Stepwise side-chain swaps in an antibody Fv modelled against a YciI-like protein

The target was the YciI-like protein of Pseudomonas chlororaphis: MLYAVHCFAEHFPNAFAEPRFGEHRAYWDASVCTLMSSQLFAADGVTLVGSFFVMRAQSLEQVRAFSLNDPFNKANLWKHIEVNPINVRVVNL

The starting Fv, numbered sequentially along each chain, was: VH: EVKLEESGGGLVQAGGSMKLSCVASGFTLSNHYMNWVRQSPEKGLEWVAEILYKAVNYATHYAESVKGRFSISRDDSRSTVYLQMNNLRAEDTGIYYCTRESIDYGPAFDYWGQGTSVTVSS VL: DIVLTQSPASLAVSPGQRATISCRPSESLENFLGNYLNWFQQKPGQPPKLLIYAASKLHSGVPARFTGSGSGTDFSLNIHPMEEDDIAMYFCQQSYSEPATFGGGTKLEIK

Modelled complex:
Amino acid sequence: MLYAVHCFAEHFPNAFAEPRFGEHRAYWDASVCTLMSSQLFAADGVTLVGSFFVMRAQSLEQVRAFSLNDPFNKANLWKHIEVNPINVRVVNL
Amino acid sequence: EVKLEESGGGLVQAGGSMKLSCVASGFTLSNHYMNWVRQSPEKGLEWVAEILYKAVNYATHYAESVKGRFSISRDDSRSTVYLQMNNLRAEDTGIYYCTRESIDYGPAFDYWGQGTSVTVSS
Amino acid sequence: DIVLTQSPASLAVSPGQRATISCRPSESLENFLGNYLNWFQQKPGQPPKLLIYAASKLHSGVPARFTGSGSGTDFSLNIHPMEEDDIAMYFCQQSYSEPATFGGGTKLEIK
Repeated sequence: MLYAVHCFAEHFPNAFAEPRFGEHRAYWDASVCTLMSSQLFAADGVTLVGSFFVMRAQSLEQVRAFSLNDPFNKANLWKHIEVNPINVRVVNL
Repeated sequence: EVKLEESGGGLVQAGGSMKLSCVASGFTLSNHYMNWVRQSPEKGLEWVAEILYKAVNYATHYAESVKGRFSISRDDSRSTVYLQMNNLRAEDTGIYYCTRESIDYGPAFDYWGQGTSVTVSS
Repeated sequence: DIVLTQSPASLAVSPGQRATISCRPSESLENFLGNYLNWFQQKPGQPPKLLIYAASKLHSGVPARFTGSGSGTDFSLNIHPMEEDDIAMYFCQQSYSEPATFGGGTKLEIK
């Protein structure tokens, strides 16, 4: 099953100054189960507001456990995390 | 069976140095974040240091009380975690535990070693 | 840093009865991924042993007589029925925000 992982911070840390940014990115990018790793921007297209992932997993519990060990979550940097199973119908990249 | 075995503790003078080792068996060390936690009668259980794994560039984190004096490291090929302690103080006295972070249900200290005693004399 | 206040500091319980231990964090330990509170047992001369993770989930091999409950800023550990083997110190611990911190402990004895 595929899962969408939506991570939102109301005042996302300055991405280049936040010491945990490199750890967070490496954590998700290193997993072969991470099919998509992306940054979320505000409507201005430049202000970081979070991260969005598509992850292959056997259960919602596995996705939650992976999200729990994210360095950003361990540093309590997320305001909101939402995980939903998804059906990918089309990919045009 | 998951096992963690600490060694290297003992008596040391204030201002001195000591290196602790933690040998892991029964699990794949390279898949886990690893930690040191110490225990004393005065402060109870106190987290000391954390080291992440290779995919996260072995990033390290320290309690403010030890930052700049302690250095955590790991050698996954030897299934061993280390704690280098420099400029030791009396308040560093305690039992030092090596502990594993879970990957299956989030970060919890799910297995601990027996601990190694560190006594810092003046 | 998040302070965890445990109560009581000491508790004596007869075998077969219920023991209840409280943990009150200085701020909420709950987000959308759950409650970040763990419980540990420590017998004399031994390391801490994980009992409960995520407030209410039993770690492998822990007897069902151990029950964790609560959320946010109010958590409890229940032991029912109390057995002599349960004589130990009990600690709560939070993993909500770094640094990880521990409660001061509760000493559980036979009455």

All structures and effects on binding described here were computed, not measured.

Step 1 put tyrosine in place of both heavy-chain Ala55 and Ser102, and ranked worse than the starting design, which remained the reference. Tyr55 rested against target Ala30, which alanine had only grazed, while Tyr102 lost serine's faint contact with target Asn69. The added bulk apparently bought little.

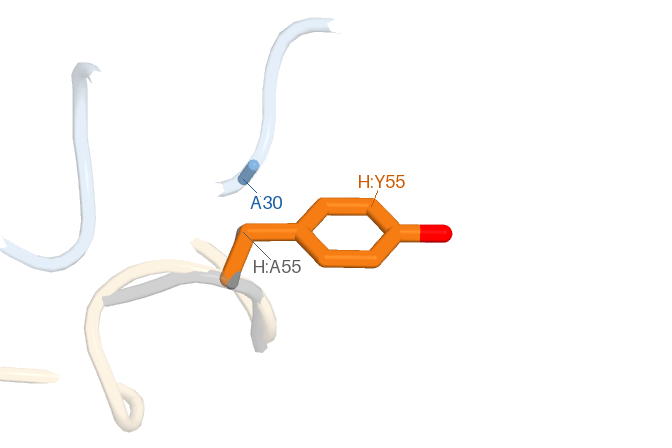
Tyrosine in place of heavy-chain Ala55 beside target Ala30, with the old side chain gray, the new one orange and the target blue. Dashes in these pictures mark polar contacts in a single prediction; some don't hold up in repeat predictions, and the text doesn't count them.

In step 2, isoleucine in place of light-chain Leu33 and aspartate in place of light-chain Glu98 left the ranking about level, and neither was kept. Ile33 still met target Leu68 and Ile81, though not Ser67, and Asp98 preserved the salt bridges to target Arg20 and Lys74, as might be expected of conservative swaps.

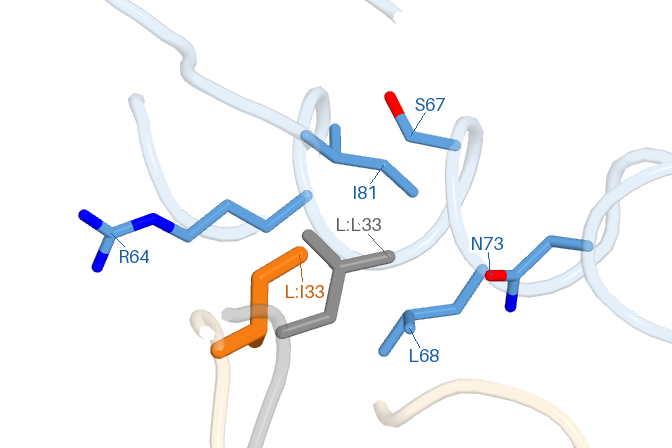
Isoleucine in place of light-chain Leu33, near target Ser67, Leu68 and Ile81.

Step 3, with glycine in place of heavy-chain Tyr53 and histidine in place of heavy-chain Asp104, ranked far worse. The original residues had only brushed target Tyr27 and Ala65, respectively. The variant could not be placed reliably on the target, so its contacts offered no explanation.

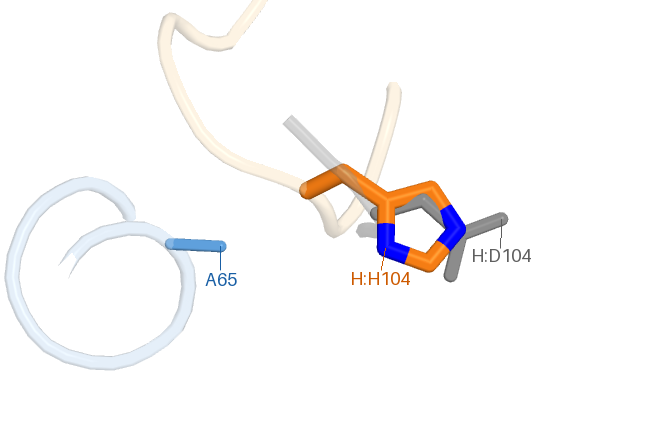
Histidine in place of heavy-chain Asp104 near target Ala65, overlaid on the reference pose.

Tyrosine in place of heavy-chain Glu101 and serine in place of light-chain Leu33, in step 4, were predicted to diminish binding greatly. No dependable binding mode emerged. Glu101 had paired with target Lys74, and Leu33 had covered target Leu68 and Ile81, a hydrophobic patch probably ill suited to small, polar serine.

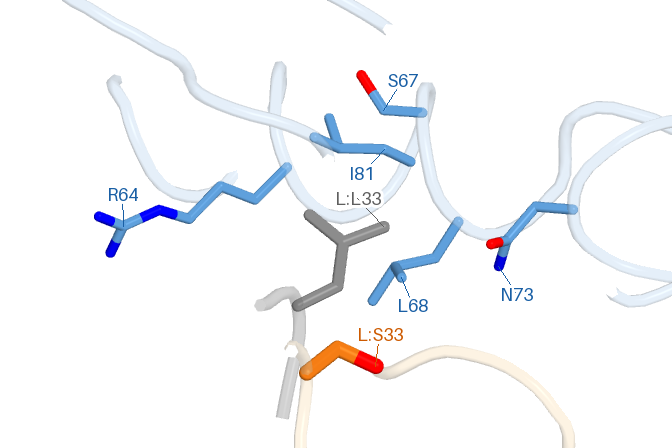
Serine in place of light-chain Leu33, near target Ser67, Leu68 and Ile81.

Step 5 placed light-chain glycine, isoleucine and lysine in place of Phe32, Leu33 and Tyr96, respectively; it ranked better and became the reference. Gly32 gave up most of the ring's contact with the target strand from Lys79 to Ile81, but light-chain Asn31 gained a backbone-to-backbone hydrogen bond with target Ile81. Removing the ring may have let the loop settle against that strand. Ile33 reached target Arg64, and Lys96 stayed against target Asn76.

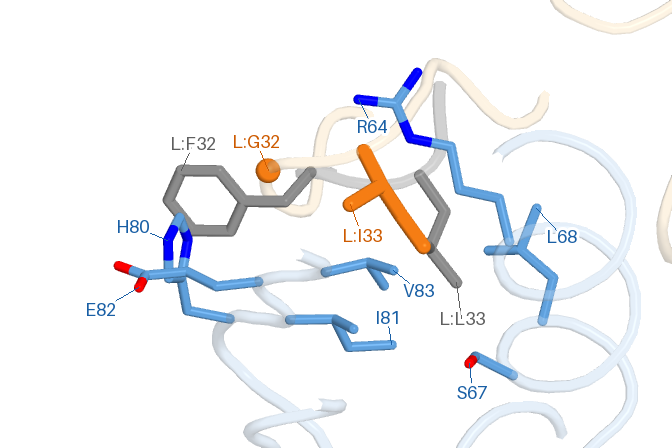
Glycine and isoleucine in place of light-chain Phe32 and Leu33, near target Arg64, Leu68, His80 and Ile81.

Step 6 introduced isoleucine in place of heavy-chain Ala55 and leucine in place of light-chain Gly32, and ranked far worse. Ile55 leaned on target Ala30 and Leu32 on target His80, but light-chain Asn31 lost its bond to the strand. A side chain at position 32 may have hindered that backbone pairing.

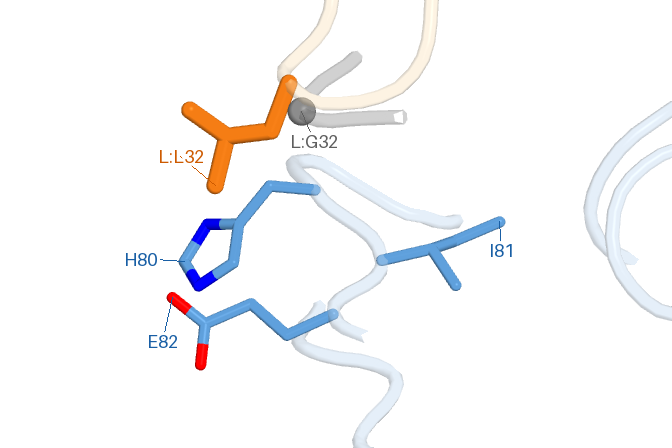
Leucine in place of light-chain Gly32, beside target His80, Ile81 and Glu82.

Glutamate in place of light-chain Gly32 and lysine in place of light-chain Tyr36 made step 7 rank worse. Glu32 hydrogen-bonded to target His80, yet the strand pairing vanished again. Lys36 lacked tyrosine's contact with target Leu68 and its hydrogen bond to target Asn73, and light-chain Ile33 shifted off Leu68, suggesting a displaced loop.

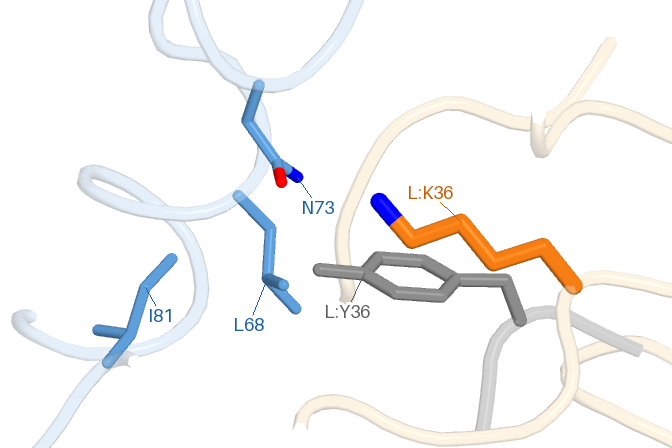
Lysine in place of light-chain Tyr36, near target Leu68, Asn73 and Ile81.

Step 8, glutamine in place of heavy-chain Glu50 with serine in place of heavy-chain Ala55, was predicted to diminish binding. Ser55 remained as peripheral as alanine. Neutral Gln50 could not form glutamate's salt bridge to target Lys74, and light-chain Glu98 lost its own, so weaker charge pairing was a plausible cause.

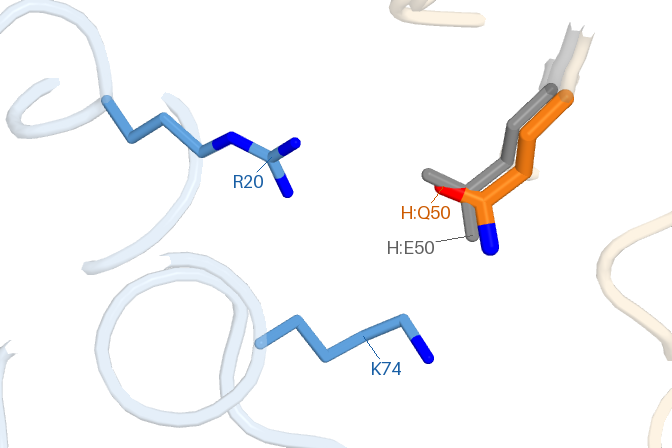
Glutamine in place of heavy-chain Glu50, near target Arg20 and Lys74.

With arginine in place of heavy-chain Tyr53 and valine in place of light-chain Tyr36, step 9 ranked worse. Arg53 found no lasting partner, and Val36 touched target Leu68 but could not hydrogen-bond to Asn73. Heavy-chain Tyr33 also lost its hydrogen bond to the backbone of target Asn69.

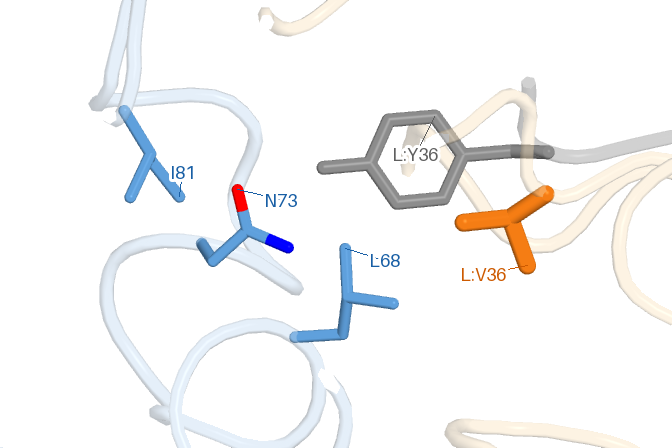
Valine in place of light-chain Tyr36, near target Leu68, Asn73 and Ile81.

Step 10 put glutamate in place of heavy-chain Gly106 and leucine in place of light-chain Ser97, and ranked far worse. Leu97 met target Asn76 as serine had. Glu106 pressed a charge against hydrophobic target Leu68, perhaps disturbing its own loop, where heavy-chain Ser102 lost a backbone hydrogen bond to target Asn69.

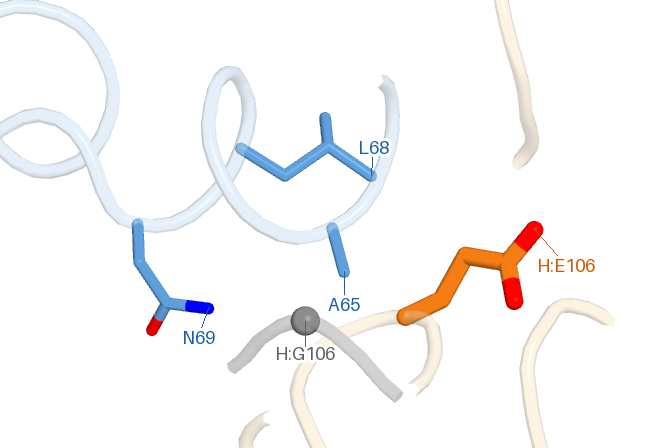
Glutamate in place of heavy-chain Gly106, near target Ala65, Leu68 and Asn69.

Predicted binding was essentially unchanged in step 11, with tyrosine in place of heavy-chain Leu52 and aspartate in place of light-chain Ser97, and the reference stood. Tyr52 reached further than leucine, hydrogen-bonding to target Arg20 and lying against Pro71 and Lys74, while Asp97 stayed on target Asn76. Light-chain Glu98 lost its backbone bond and salt bridge to Lys74, possibly offsetting those gains.

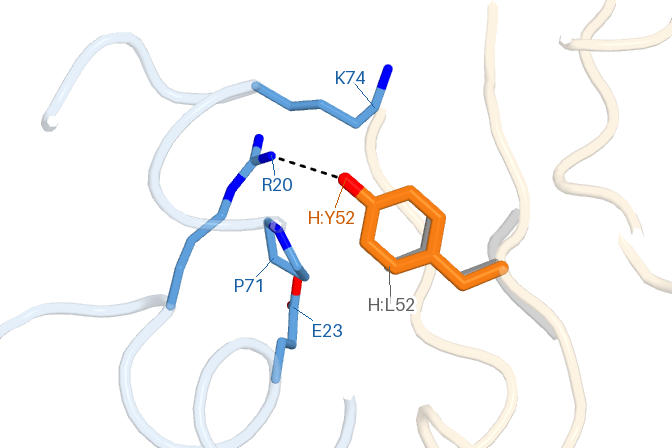
Tyrosine in place of heavy-chain Leu52, among target Arg20, Glu23, Pro71 and Lys74.

Step 12, aspartate in place of light-chain Glu27 with arginine in place of light-chain Ile33, ranked far worse. Asp27 fell out of reach of target Asn76. Arg33 abandoned target Arg64, Leu68 and Ile81 for a hydrogen bond to the Val83 backbone, and the strand pairing broke. A cation probably fitted poorly on a hydrophobic patch bordered by arginine.

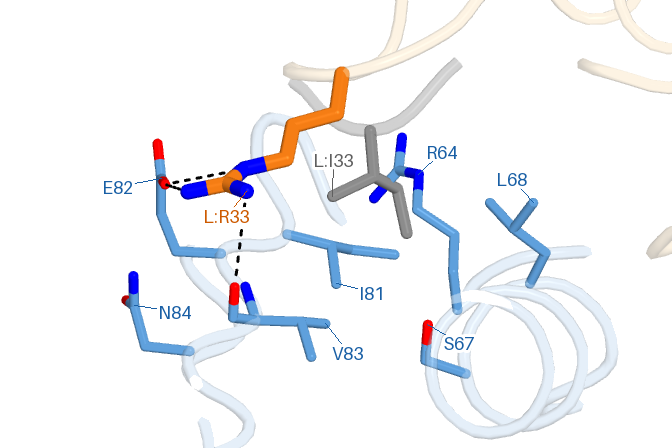
Arginine in place of light-chain Ile33, near target Arg64, Leu68, Ile81 and Val83.

Tyrosine in place of light-chain Asn31 and phenylalanine in place of light-chain Ile33 were predicted to diminish binding in step 13. Phe33 covered the same patch plus target Val83, and Tyr31 hydrogen-bonded to target Asn73 and the Trp78 backbone. These additions apparently did not compensate for losses that included the backbone bond to target Ile81.

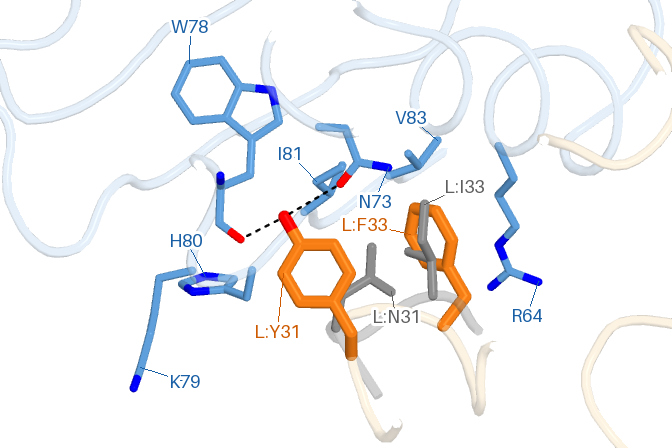
Tyrosine and phenylalanine in place of light-chain Asn31 and Ile33, near target Asn73, Trp78, Ile81 and Val83.

Step 14 used tryptophan in place of heavy-chain Tyr33 and leucine in place of light-chain Ile33, and ranked worse. Leu33 kept isoleucine's contacts and added target Val83. Trp33 added target Pro71 but, lacking the hydroxyl, made no bond to the target Asn69 backbone; heavy-chain Ser102 also let go of Asn69.

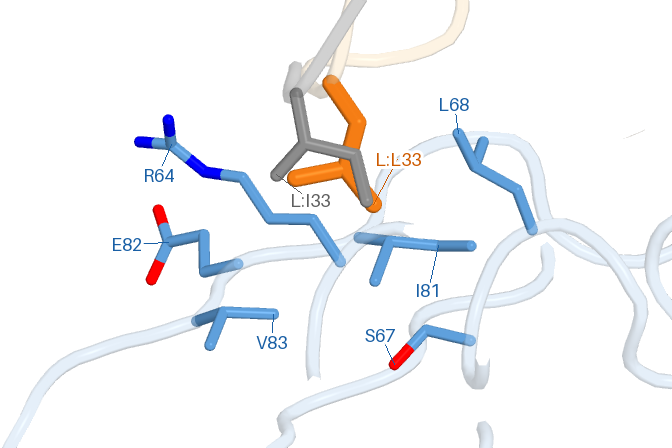
Leucine in place of light-chain Ile33, near target Arg64, Leu68, Ile81 and Val83.

In step 15, methionine in place of heavy-chain Ile103 and aspartate in place of light-chain Glu98 were predicted to boost binding, and both entered the reference. Flexible Met103 lay against target Asn69, which isoleucine had scarcely reached. Asp98 retained the salt bridge to target Arg20 and the backbone bond to Lys74, though not the Lys74 salt bridge. Closer packing at Asn69 may have helped, but neither swap was tested alone.

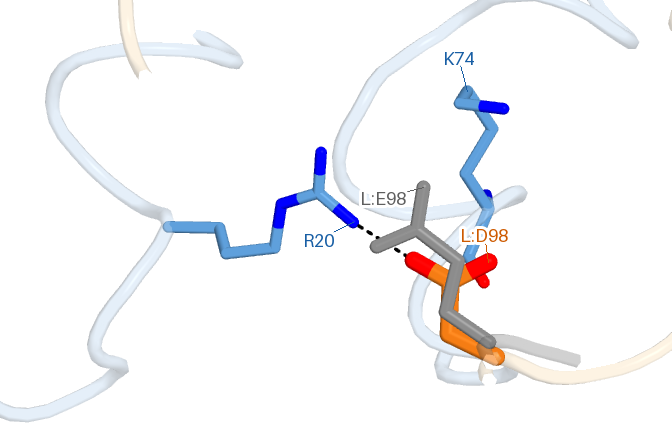
Aspartate in place of light-chain Glu98, beside target Arg20 and Lys74.

Arginine in place of heavy-chain Glu101 and asparagine in place of light-chain Tyr36 ranked better in step 16 and were carried forward. Local contacts explained this poorly: Arg101 hydrogen-bonded to target Asn69 but traded a salt bridge for a like charge near target Lys74, and Asn36 only skimmed target Leu68. Heavy-chain Tyr105 and light-chain Tyr53 newly engaged target Glu61, and light-chain Ile33 reached target Glu82, suggesting a favorable shift of the Fv.

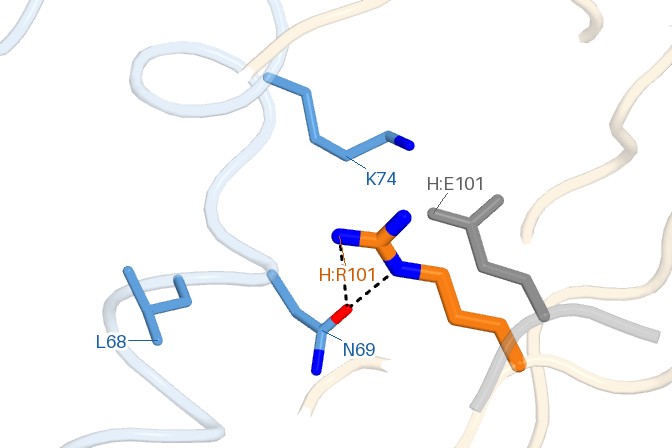
Arginine in place of heavy-chain Glu101, near target Leu68, Asn69 and Lys74.

Step 17, leucine in place of light-chain Ile33 with glutamate in place of light-chain Asp98, ranked worse. Leu33 lost contact with target Glu82. Glu98 made the salt bridges to target Arg20 and Lys74 that aspartate by then made, but fitted less closely against Lys74. Side-chain shape, rather than charge, appeared to matter.

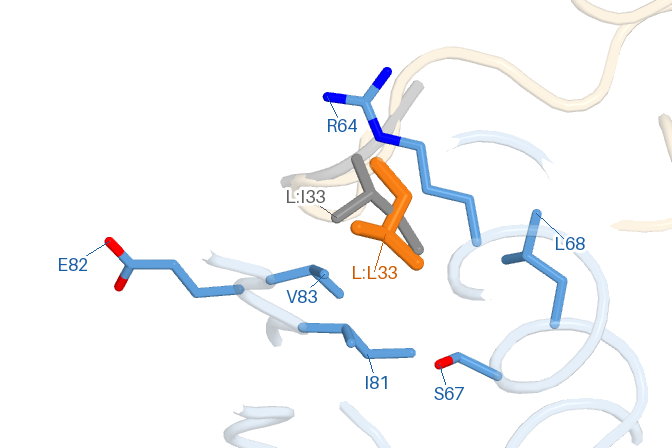
Leucine in place of light-chain Ile33, near target Leu68, Ile81, Glu82 and Val83.

The best design came from step 16 and ranked far better than the start. It carried heavy-chain Arg101 and Met103 and light-chain Gly32, Ile33, Asn36, Lys96 and Asp98: VH: EVKLEESGGGLVQAGGSMKLSCVASGFTLSNHYMNWVRQSPEKGLEWVAEILYKAVNYATHYAESVKGRFSISRDDSRSTVYLQMNNLRAEDTGIYYCTRRSMDYGPAFDYWGQGTSVTVSS VL: DIVLTQSPASLAVSPGQRATISCRPSESLENGIGNNLNWFQQKPGQPPKLLIYAASKLHSGVPARFTGSGSGTDFSLNIHPMEEDDIAMYFCQQSKSDPATFGGGTKLEIK

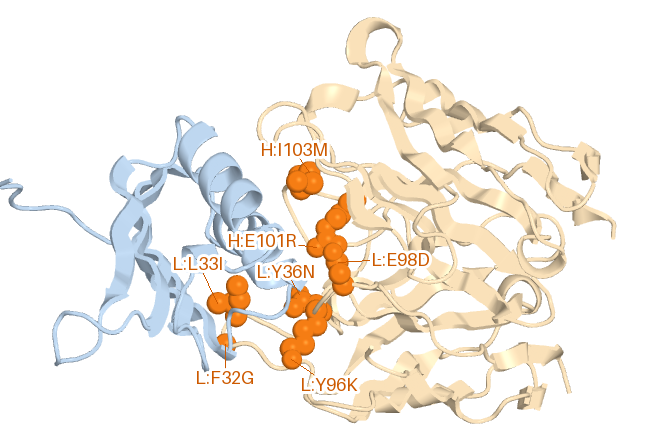
The final complex, with the target pale blue, the Fv pale orange and the side chains that differ from the start as orange spheres.

Because swaps were always combined, preferences at single positions remained inferences. The predictions favored a hydrophobic residue, preferably isoleucine, at light-chain 33 over target Leu68 and Ile81, with glycine at 32 and Asn31 paired to the Ile81 backbone. They favored acids at heavy-chain 50, facing target Lys74, and light-chain 98, facing Arg20 and Lys74. Target Asn69 was best served by hydrogen bonds from heavy-chain Tyr33, Arg101 and the Ser102 backbone, with Met103 alongside. Target Glu61 was met by heavy-chain Tyr105 and light-chain Tyr53 and Lys57.

The predictions disfavored designs with serine or arginine at light-chain 33, larger residues at light-chain 31 or 32, neutral glutamine at heavy-chain 50, glutamate at heavy-chain 106, or replacements for heavy-chain Tyr33, Tyr53 or Ala55. Extra side-chain contacts generally did not pay when they came at the cost of backbone hydrogen bonds.